# Designing an antibody Fv against a Nostoc PAS domain

The target, from a Nostoc PAS domain-containing protein: MVNVQARLREEYKRYQDLFEFIPNAYLVSDIQGKIQSANRASATLFNLQQRFLVNKPLVCFIAVEERQTFRCQLNQMHRSECDYMQEWILRIQPRDCEPFEAAITVAPIRDVKGNLTGLRWMVRDIHHV

The starting antibody Fv: VH: QVQLQESGPGLVAPSQSLSITCTVSGFSLTEYYVNWVRQPPGKGLEWLGMISYDGSTSYNSALKSRLSISKDNSKSQVFLKMNSLHTDDTARYYCARQRRQFLLYWGQGTTLTVSS VL: DIVLTQSPASLSASVGETVTITCRASGNIDYFLAWYQQKQGKSPQLLVYSADKLKDGVPSRFSGSGSGTQYSLKINSLQPEDFGSYYCQHYEDGIATFGGGTKLEIK

Folding the sequences together gives this model.
Amino acid sequence: MVNVQARLREEYKRYQDLFEFIPNAYLVSDIQGKIQSANRASATLFNLQQRFLVNKPLVCFIAVEERQTFRCQLNQMHRSECDYMQEWILRIQPRDCEPFEAAITVAPIRDVKGNLTGLRWMVRDIHHV
Amino acid sequence: QVQLQESGPGLVAPSQSLSITCTVSGFSLTEYYVNWVRQPPGKGLEWLGMISYDGSTSYNSALKSRLSISKDNSKSQVFLKMNSLHTDDTARYYCARQRRQFLLYWGQGTTLTVSS
Amino acid sequence: DIVLTQSPASLSASVGETVTITCRASGNIDYFLAWYQQKQGKSPQLLVYSADKLKDGVPSRFSGSGSGTQYSLKINSLQPEDFGSYYCQHYEDGIATFGGGTKLEIK
Repeated sequence: MVNVQARLREEYKRYQDLFEFIPNAYLVSDIQGKIQSANRASATLFNLQQRFLVNKPLVCFIAVEERQTFRCQLNQMHRSECDYMQEWILRIQPRDCEPFEAAITVAPIRDVKGNLTGLRWMVRDIHHV
Repeated sequence: QVQLQESGPGLVAPSQSLSITCTVSGFSLTEYYVNWVRQPPGKGLEWLGMISYDGSTSYNSALKSRLSISKDNSKSQVFLKMNSLHTDDTARYYCARQRRQFLLYWGQGTTLTVSS
Repeated sequence: DIVLTQSPASLSASVGETVTITCRASGNIDYFLAWYQQKQGKSPQLLVYSADKLKDGVPSRFSGSGSGTQYSLKINSLQPEDFGSYYCQHYEDGIATFGGGTKLEIK
């Protein structure tokens, strides 16, 4: 006989471990790009501890010269009715480290009614290869 | 290939000033941070400071009043200046190129002796 | 500012032994820790970054671990080339800090 509560706790733990320890930076934000959660790889990539990433606008880690591009692309995301995953190439500015070019994968999060409620982000350093 | 080479006066008297030059090749100073680290004989590593790609600096708080780091991007040179030298400043001085949170490429270091 | 306390300051061991060096931070540094090896008369060399990631070319007998304020470097099956000094390092807010070092000597 299976204990449903114990199994659910084990599944949540497994998903938490996957999110935390996958090698690419992975973040969840609100619709404006304010970070709600970030994994360990995100902290390393942006050179800021995870607890200090939460509640920061993701645009703070975009190079100054590309922030308007980032905002424009984010606004287009708000207008889209499609659930397309998009990839953006932008220059990232980590804290107290050199900037680098990154591939940013972004996908919408929608409620059961289809309303945009947040965004998922994956960030990869192109030069790492 | 990335290279860094330190050069300095070797021997300096107490109370005088030091200037050490780090000459770099294989990368642009407009793209990377460079750090200064020293090591007294038989002792551990001590971080002194760094200069950013954009010229901003930070320093070891205990030494900040005596340190100045600057660079000349066109000459591929970074400069460490230290005033009011003490015999305790005798050490091997390194420059290193930063990658993210760590110092990946190091010069071989140059020895400074502060002696009367 | 973060202070890193390494222990032990020196350690004697034989070839083939396993040793562990520790680094304690004065505050939570949350994996922002690197380990360096320095052989006599040479510049330091990066071994481990982000607490537990090996730099390319570093033998797998080296491993880093830890979280929060407590970190370790483990060297399995010591080889003659592993003797030297080891330093932990933290970088945050434009400030780097080194531990006091651990000298690993042949017994």

The site includes target helix residues R40, A43 and T44, strand residues F100 and D125, and loop residues N47, Q49, D96 to P99, H127 and V129. Binder residues carry H: (heavy) or L: (light) and are numbered sequentially along each chain; unprefixed residues are the target's.

All structures and binding effects here are computed, not measured. Each step alters the working design, the best so far, and is compared with it.

## Step 1: L:Y31V/L:D93V

L:Y31 rests against R40, and L:D93 sits near the like-charged D96. What happens when both become valine?

Result: Predicted binding is much weaker, and the starting design stays. No reliable pose emerges. Losing the ring against R40 may outweigh any relief of repulsion, but the changes cannot be separated.

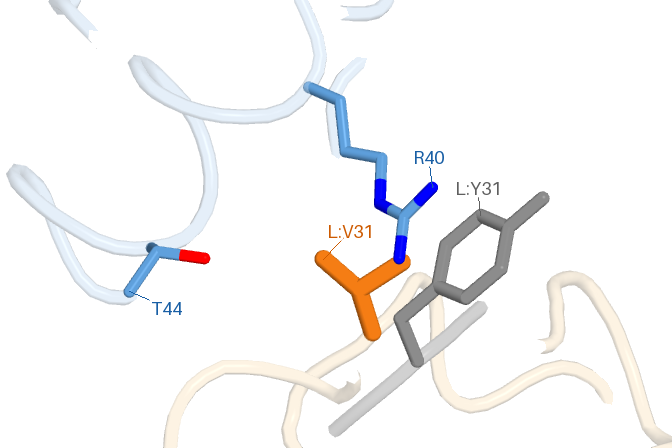
L:Y31V near R40 and T44, with the old side chain gray, the new one orange and target residues blue. Dashes in these pictures mark polar contacts in a single prediction; only those that persist from model to model count as bonds in the text.

## Step 2: H:R99Y/H:Q101N/L:G94K

H:R99 forms a salt bridge with D125, H:Q101 hydrogen-bonds to N47 and the T44 backbone, and L:G94 grazes D96. How do tyrosine, asparagine and lysine compare?

Result: Computed binding goes up, making this the working design. H:Y99 packs against V129, H:N101 keeps the N47 bond, and L:K94 lies against D96. New packing and a positive charge beside an acid plausibly repay the lost salt bridge, though no change earns individual credit.

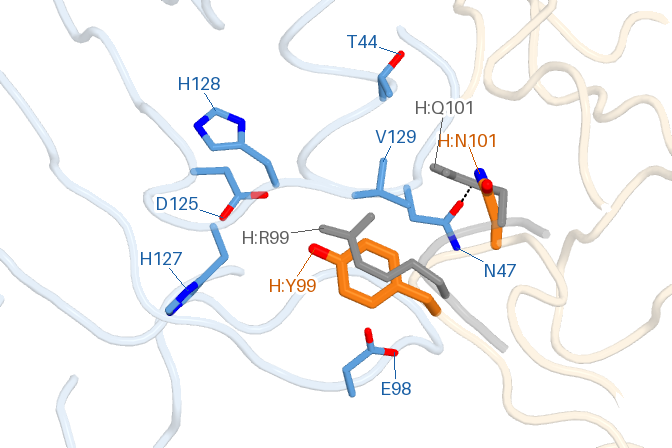
H:R99Y/H:Q101N with T44, N47, E98, D125, H127 and V129.

## Step 3: H:Y99L

H:Y99, in CDR-H3, leans on V129. What does leucine do there?

Result: The design ranks about the same, and tyrosine stays. Leucine also packs against V129, suggesting that this contact needs nonpolar surface more than a ring.

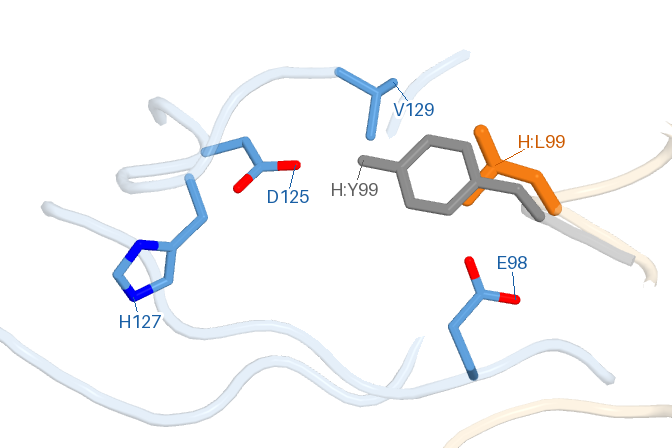
H:Y99L with E98, D125, H127 and V129.

## Step 4: H:R100K/H:F102D/L:D56Y

H:R100 pairs with D125, packs against F100 and bonds through its backbone to E98. H:F102 covers V129, which L:D56 only brushes. How does this trio of changes fare?

Result: The calculation strongly disfavors it, and it is dropped. There is no dependable pose to inspect. Aspartate beside nonpolar V129 is a plausible liability, but the other changes may contribute.

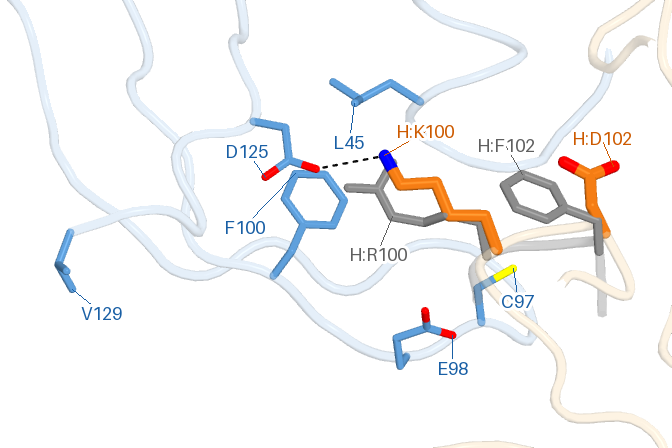
H:R100K/H:F102D with L45, E98, F100, D125 and V129.

## Step 5: H:Y33Q

H:Y33, in CDR-H1, hydrogen-bonds to the D96 backbone and packs against D96 and C97. What follows from substituting glutamine?

Result: Predicted binding is essentially unchanged, so tyrosine remains. Glutamine preserves the backbone bond and the C97 contact, so a long polar side chain appears sufficient.

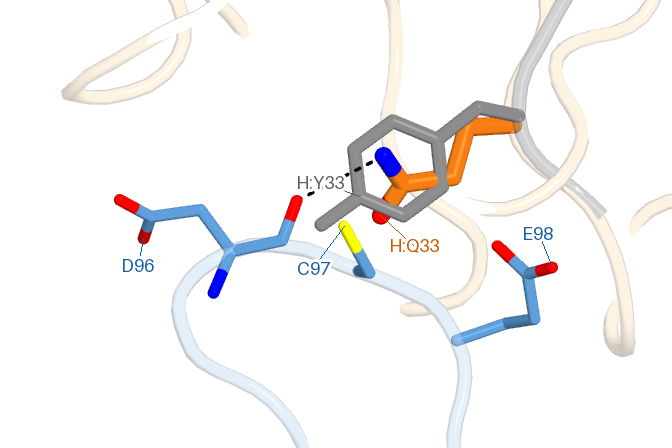
H:Y33Q with D96, C97 and E98.

## Step 6: L:K94R/L:A96V

In CDR-L3, L:K94 lies against D96, while L:A96 makes no lasting target contact. What do arginine and valine bring?

Result: This variant is expected to be a stronger binder and becomes the working design. L:R94 adds a salt bridge to D96, whose carboxylate suits arginine's flat, charged tip. That is the likelier cause, although L:V96, still without steady contact, could act indirectly.

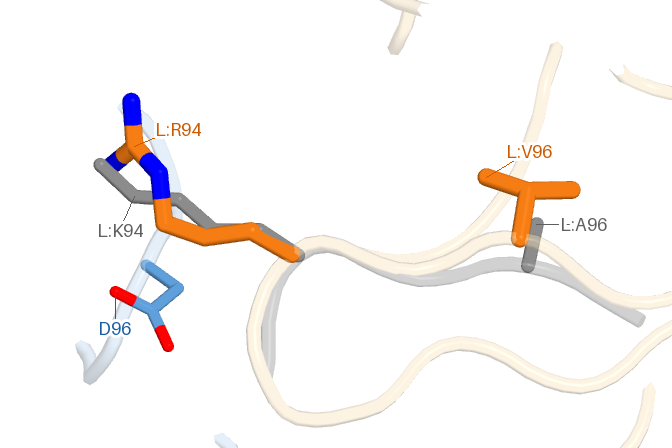
L:K94R/L:A96V with D96.

## Step 7: H:R100K

H:R100 touches E98, F100 and D125. How does lysine fare as the only change?

Result: Computed binding goes down, and arginine stays. Lysine keeps the D125 salt bridge and the backbone bond to E98 but loses the F100 packing. Charge alone seems insufficient: arginine probably also offers a broad face to the aromatic ring.

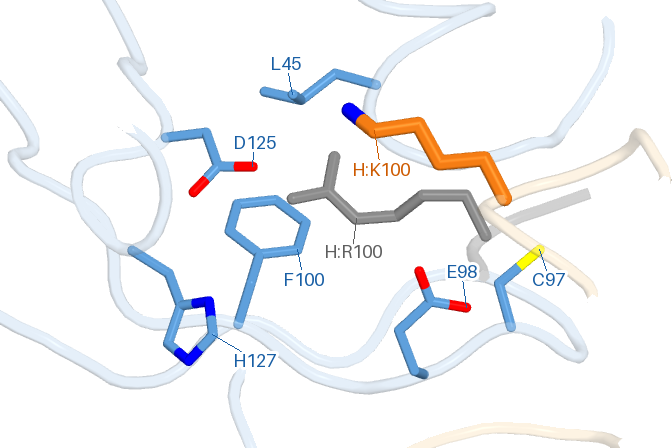
H:R100K with L45, E98, F100 and D125.

## Step 8: H:N101V/L:D93V

H:N101 hydrogen-bonds to N47, and L:D93 remains close to D96. What is the effect of valine at both?

Result: The design ranks far worse and is discarded. H:V101 touches N47 without bonding, L:V93 scarcely reaches D96, and the bonds from H:Y53 to Q93 and L:E92 to Q49 disappear. Lost polar contacts may matter, but neither change is isolated.

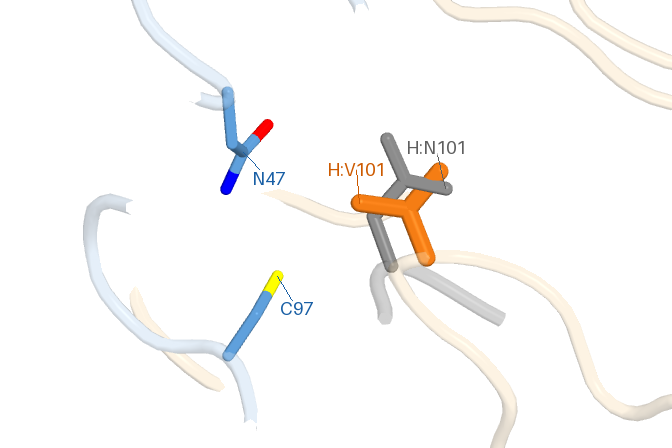
H:N101V with N47 and C97.

## Step 9: H:N101T/L:F32L

H:N101 bonds to N47, while L:F32 spreads over A43, T44 and N47 to Q49. How do the smaller threonine and leucine compare?

Result: Computed binding holds about level, and the working design stands. H:T101 merely packs against N47, and L:L32 only against T44. The Q93 and Q49 bonds vanish again, but H:Y99 gains a bond to D125 and H:R100 reaches T44 and L45. These gains may offset the losses, so the N47 bond looks dispensable here.

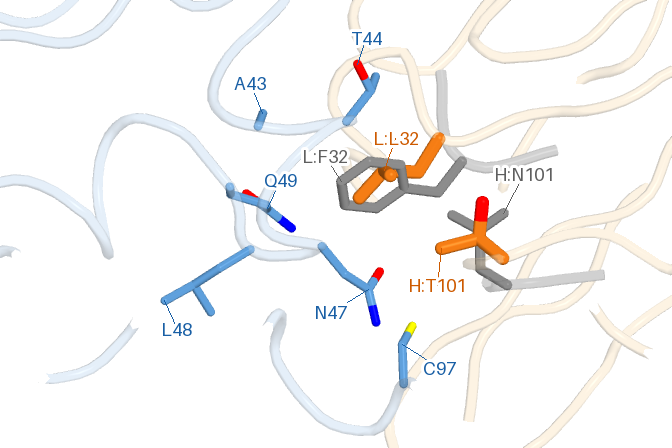
H:N101T/L:F32L with A43, T44, N47, L48 and Q49.

## Step 10: H:Y32S

The ring of H:Y32 rests on E98. What happens with serine?

Result: Predicted binding is weaker, so tyrosine is kept. Serine makes no steady contact, probably being too short, and light-chain contacts with Q49 also slip.

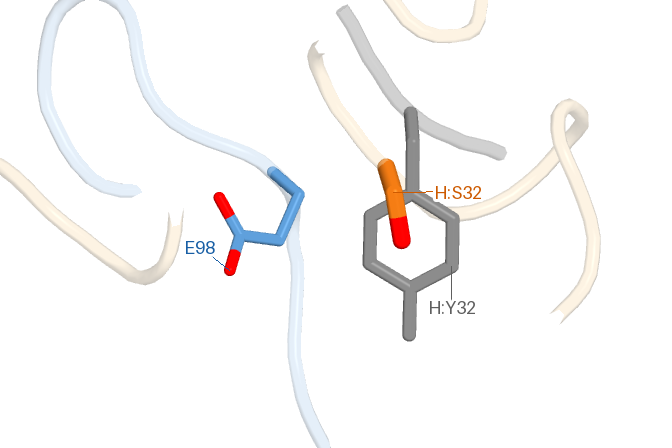
H:Y32S with E98.

## Step 11: H:Y33V

H:Y33 lies along D96 and C97, bonding to the D96 backbone. How does valine compare?

Result: It is heavily disfavored by the calculation and rejected. The pose is too uncertain to read. Unlike tyrosine and glutamine, valine lacks both reach and a hydrogen-bonding tip, which may explain the difference.

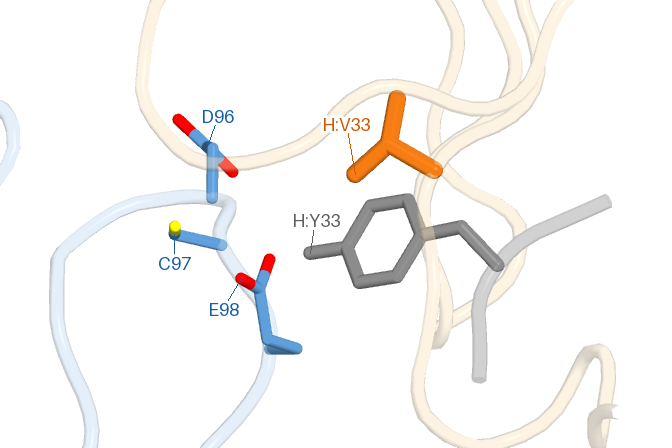
H:Y33V with D96, C97 and E98.

## Step 12: H:N101L/H:F102Y/L:Y31F

H:N101 bonds to N47, H:F102 packs against V129, and L:Y31 against R40. What comes of introducing leucine and moving a hydroxyl between the rings?

Result: Computed binding drops sharply, and nothing is carried forward. H:L101 only packs against N47, H:Y102 leaves V129 and grazes T44, and H:R100 loses F100. L:F31 still meets R40, so disruption of CDR-H3 is the likelier cause.

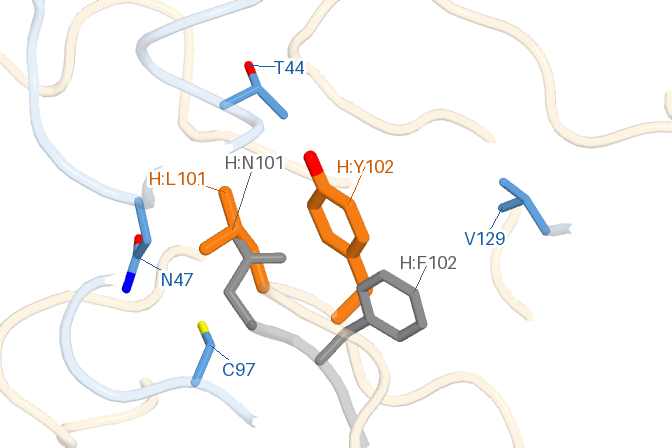
H:N101L/H:F102Y with T44, N47, C97 and V129.

## Step 13: H:L104F/L:D56A/L:D93A

H:L104 brushes V129, L:D56 now packs against it with a backbone-to-backbone bond, and L:D93 neighbors D96. How do phenylalanine and two alanines fare?

Result: This is expected to be a weaker binder and is set aside. H:F104 and L:A56 make no steady contact, L:A93 hardly touches D96, and H:Y32 leaves E98. The looser hold on V129 may contribute.

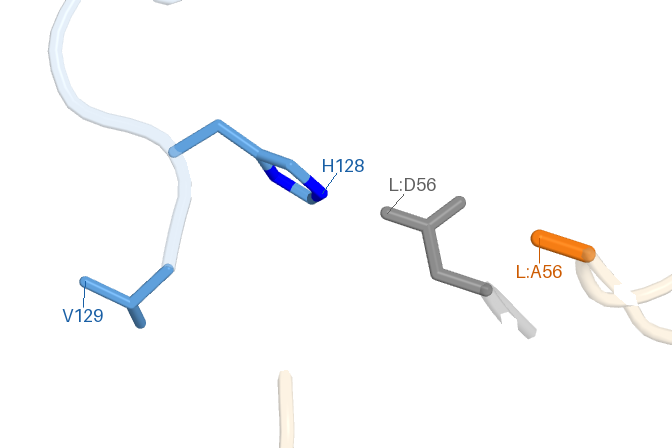
L:D56A with H128 and V129.

## Step 14: H:R100Y/L:D56S

H:R100 engages E98, F100 and D125, while L:D56 holds V129. What do tyrosine and serine do?

Result: The pair ranks much worse and is not kept. No trustworthy pose is found. Tyrosine cannot form the D125 salt bridge, a likely cost, though serine may share responsibility.

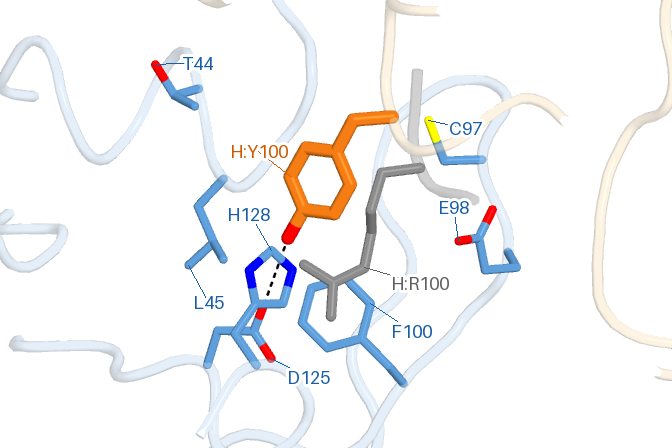
H:R100Y with L45, E98, F100 and D125.

## Step 15: H:Y32E

H:Y32 packs against E98. What is the effect of glutamate here?

Result: Predicted binding is far weaker, and tyrosine stays. H:E32 puts a negative charge beside E98. H:Y33 loses its hold on C97 and the D96 backbone, despite new bonds to the D96 side chain and from H:R100 to T44 and L45. Repulsion probably explains why glutamate costs more than serine.

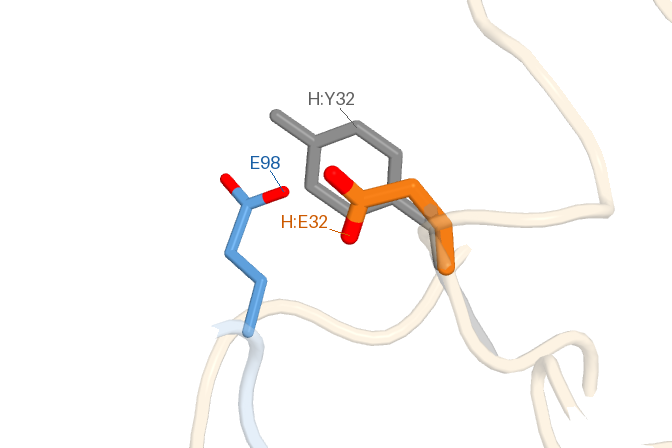
H:Y32E with E98, the old binder laid onto the new pose.

## Step 16: L:F32I

L:F32, in CDR-L1, covers A43, T44 and N47 to Q49. How does isoleucine compare?

Result: The calculation favors it, and it joins the working design. L:I32 keeps A43, T44 and N47, while H:Y99 gains a bond to D125 and packs against D125 and H127. The Q93 and Q49 bonds from H:Y53 and L:E92 go, so they appear expendable. A smaller side chain may let CDR-H3 settle closer, as with leucine, while isoleucine retains more local packing.

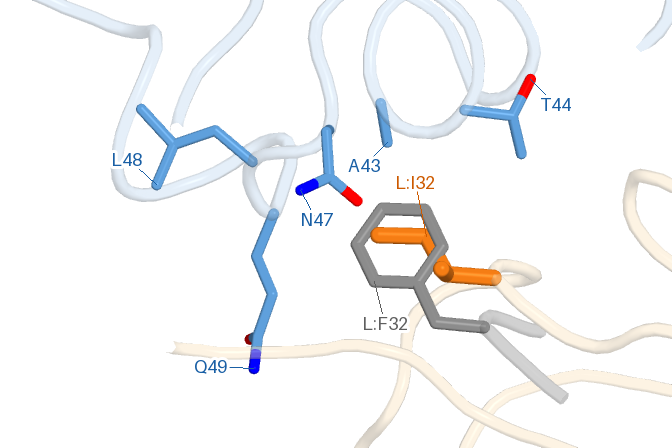
L:F32I with A43, T44, N47, L48 and Q49.

## Step 17: H:Y53E/H:N101R

H:Y53, in CDR-H2, packs against E98 and P99; H:N101 bonds to N47 and the T44 backbone. What follows when both become charged?

Result: Computed binding falls steeply, and the working design stands. H:E53 keeps only P99, and H:R101 keeps the T44 bond but merely packs against N47. H:Y33 gains contacts, yet H:Y99 stops packing against D125 and H127, and H:R100 against L45. Arginine may crowd CDR-H3, and glutamate may suit this acidic loop poorly.

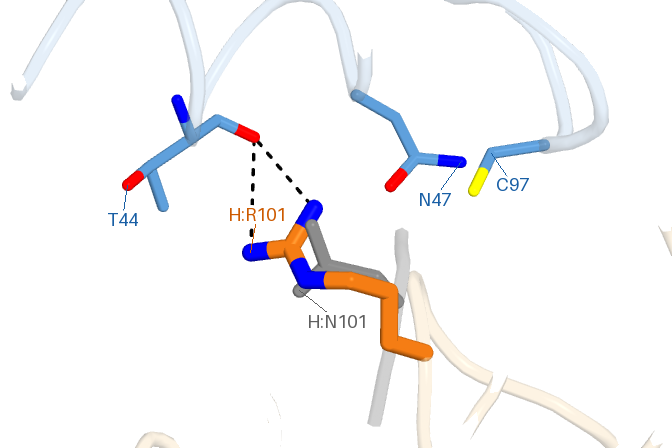
H:N101R with T44, N47 and C97.

## What the target wants

The best design comes from step 16 and carries H:R99Y/H:Q101N/L:F32I/L:G94R/L:A96V. It ranks far better than the start, with a confidently predicted interface.

Its sequence: VH: QVQLQESGPGLVAPSQSLSITCTVSGFSLTEYYVNWVRQPPGKGLEWLGMISYDGSTSYNSALKSRLSISKDNSKSQVFLKMNSLHTDDTARYYCARQYRNFLLYWGQGTTLTVSS VL: DIVLTQSPASLSASVGETVTITCRASGNIDYILAWYQQKQGKSPQLLVYSADKLKDGVPSRFSGSGSGTQYSLKINSLQPEDFGSYYCQHYEDRIVTFGGGTKLEIK

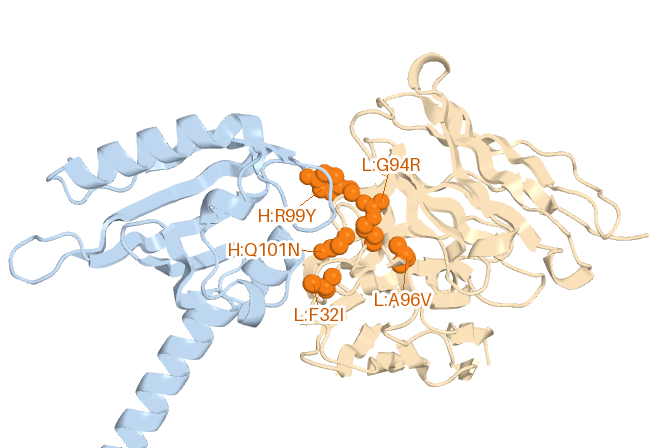
The final complex, with the target pale blue, the binder pale orange and side chains differing from the start as orange spheres.

The predictions favor arginine at H:100, meeting both D125 and F100, and tyrosine at H:32 against E98. H:33 appears to need a long hydrogen-bonding side chain, tyrosine or glutamine, for the D96 backbone. They also favor isoleucine at L:32 against A43 and T44, and nonpolar surface at H:99 for V129.

Evidence from combined changes supports arginine at L:94 beside D96, a small polar residue at H:101 near N47, and keeping H:F102, L:D56, H:Y53 and L:Y31.

The calculations argue against an acid at H:32, short side chains at H:32 or H:33, and replacing H:R100, even with lysine. Bulky or purely nonpolar residues at H:101 also look risky. Removing L:D93 never improved a prediction despite its like-charged neighbor, although it was never tested alone.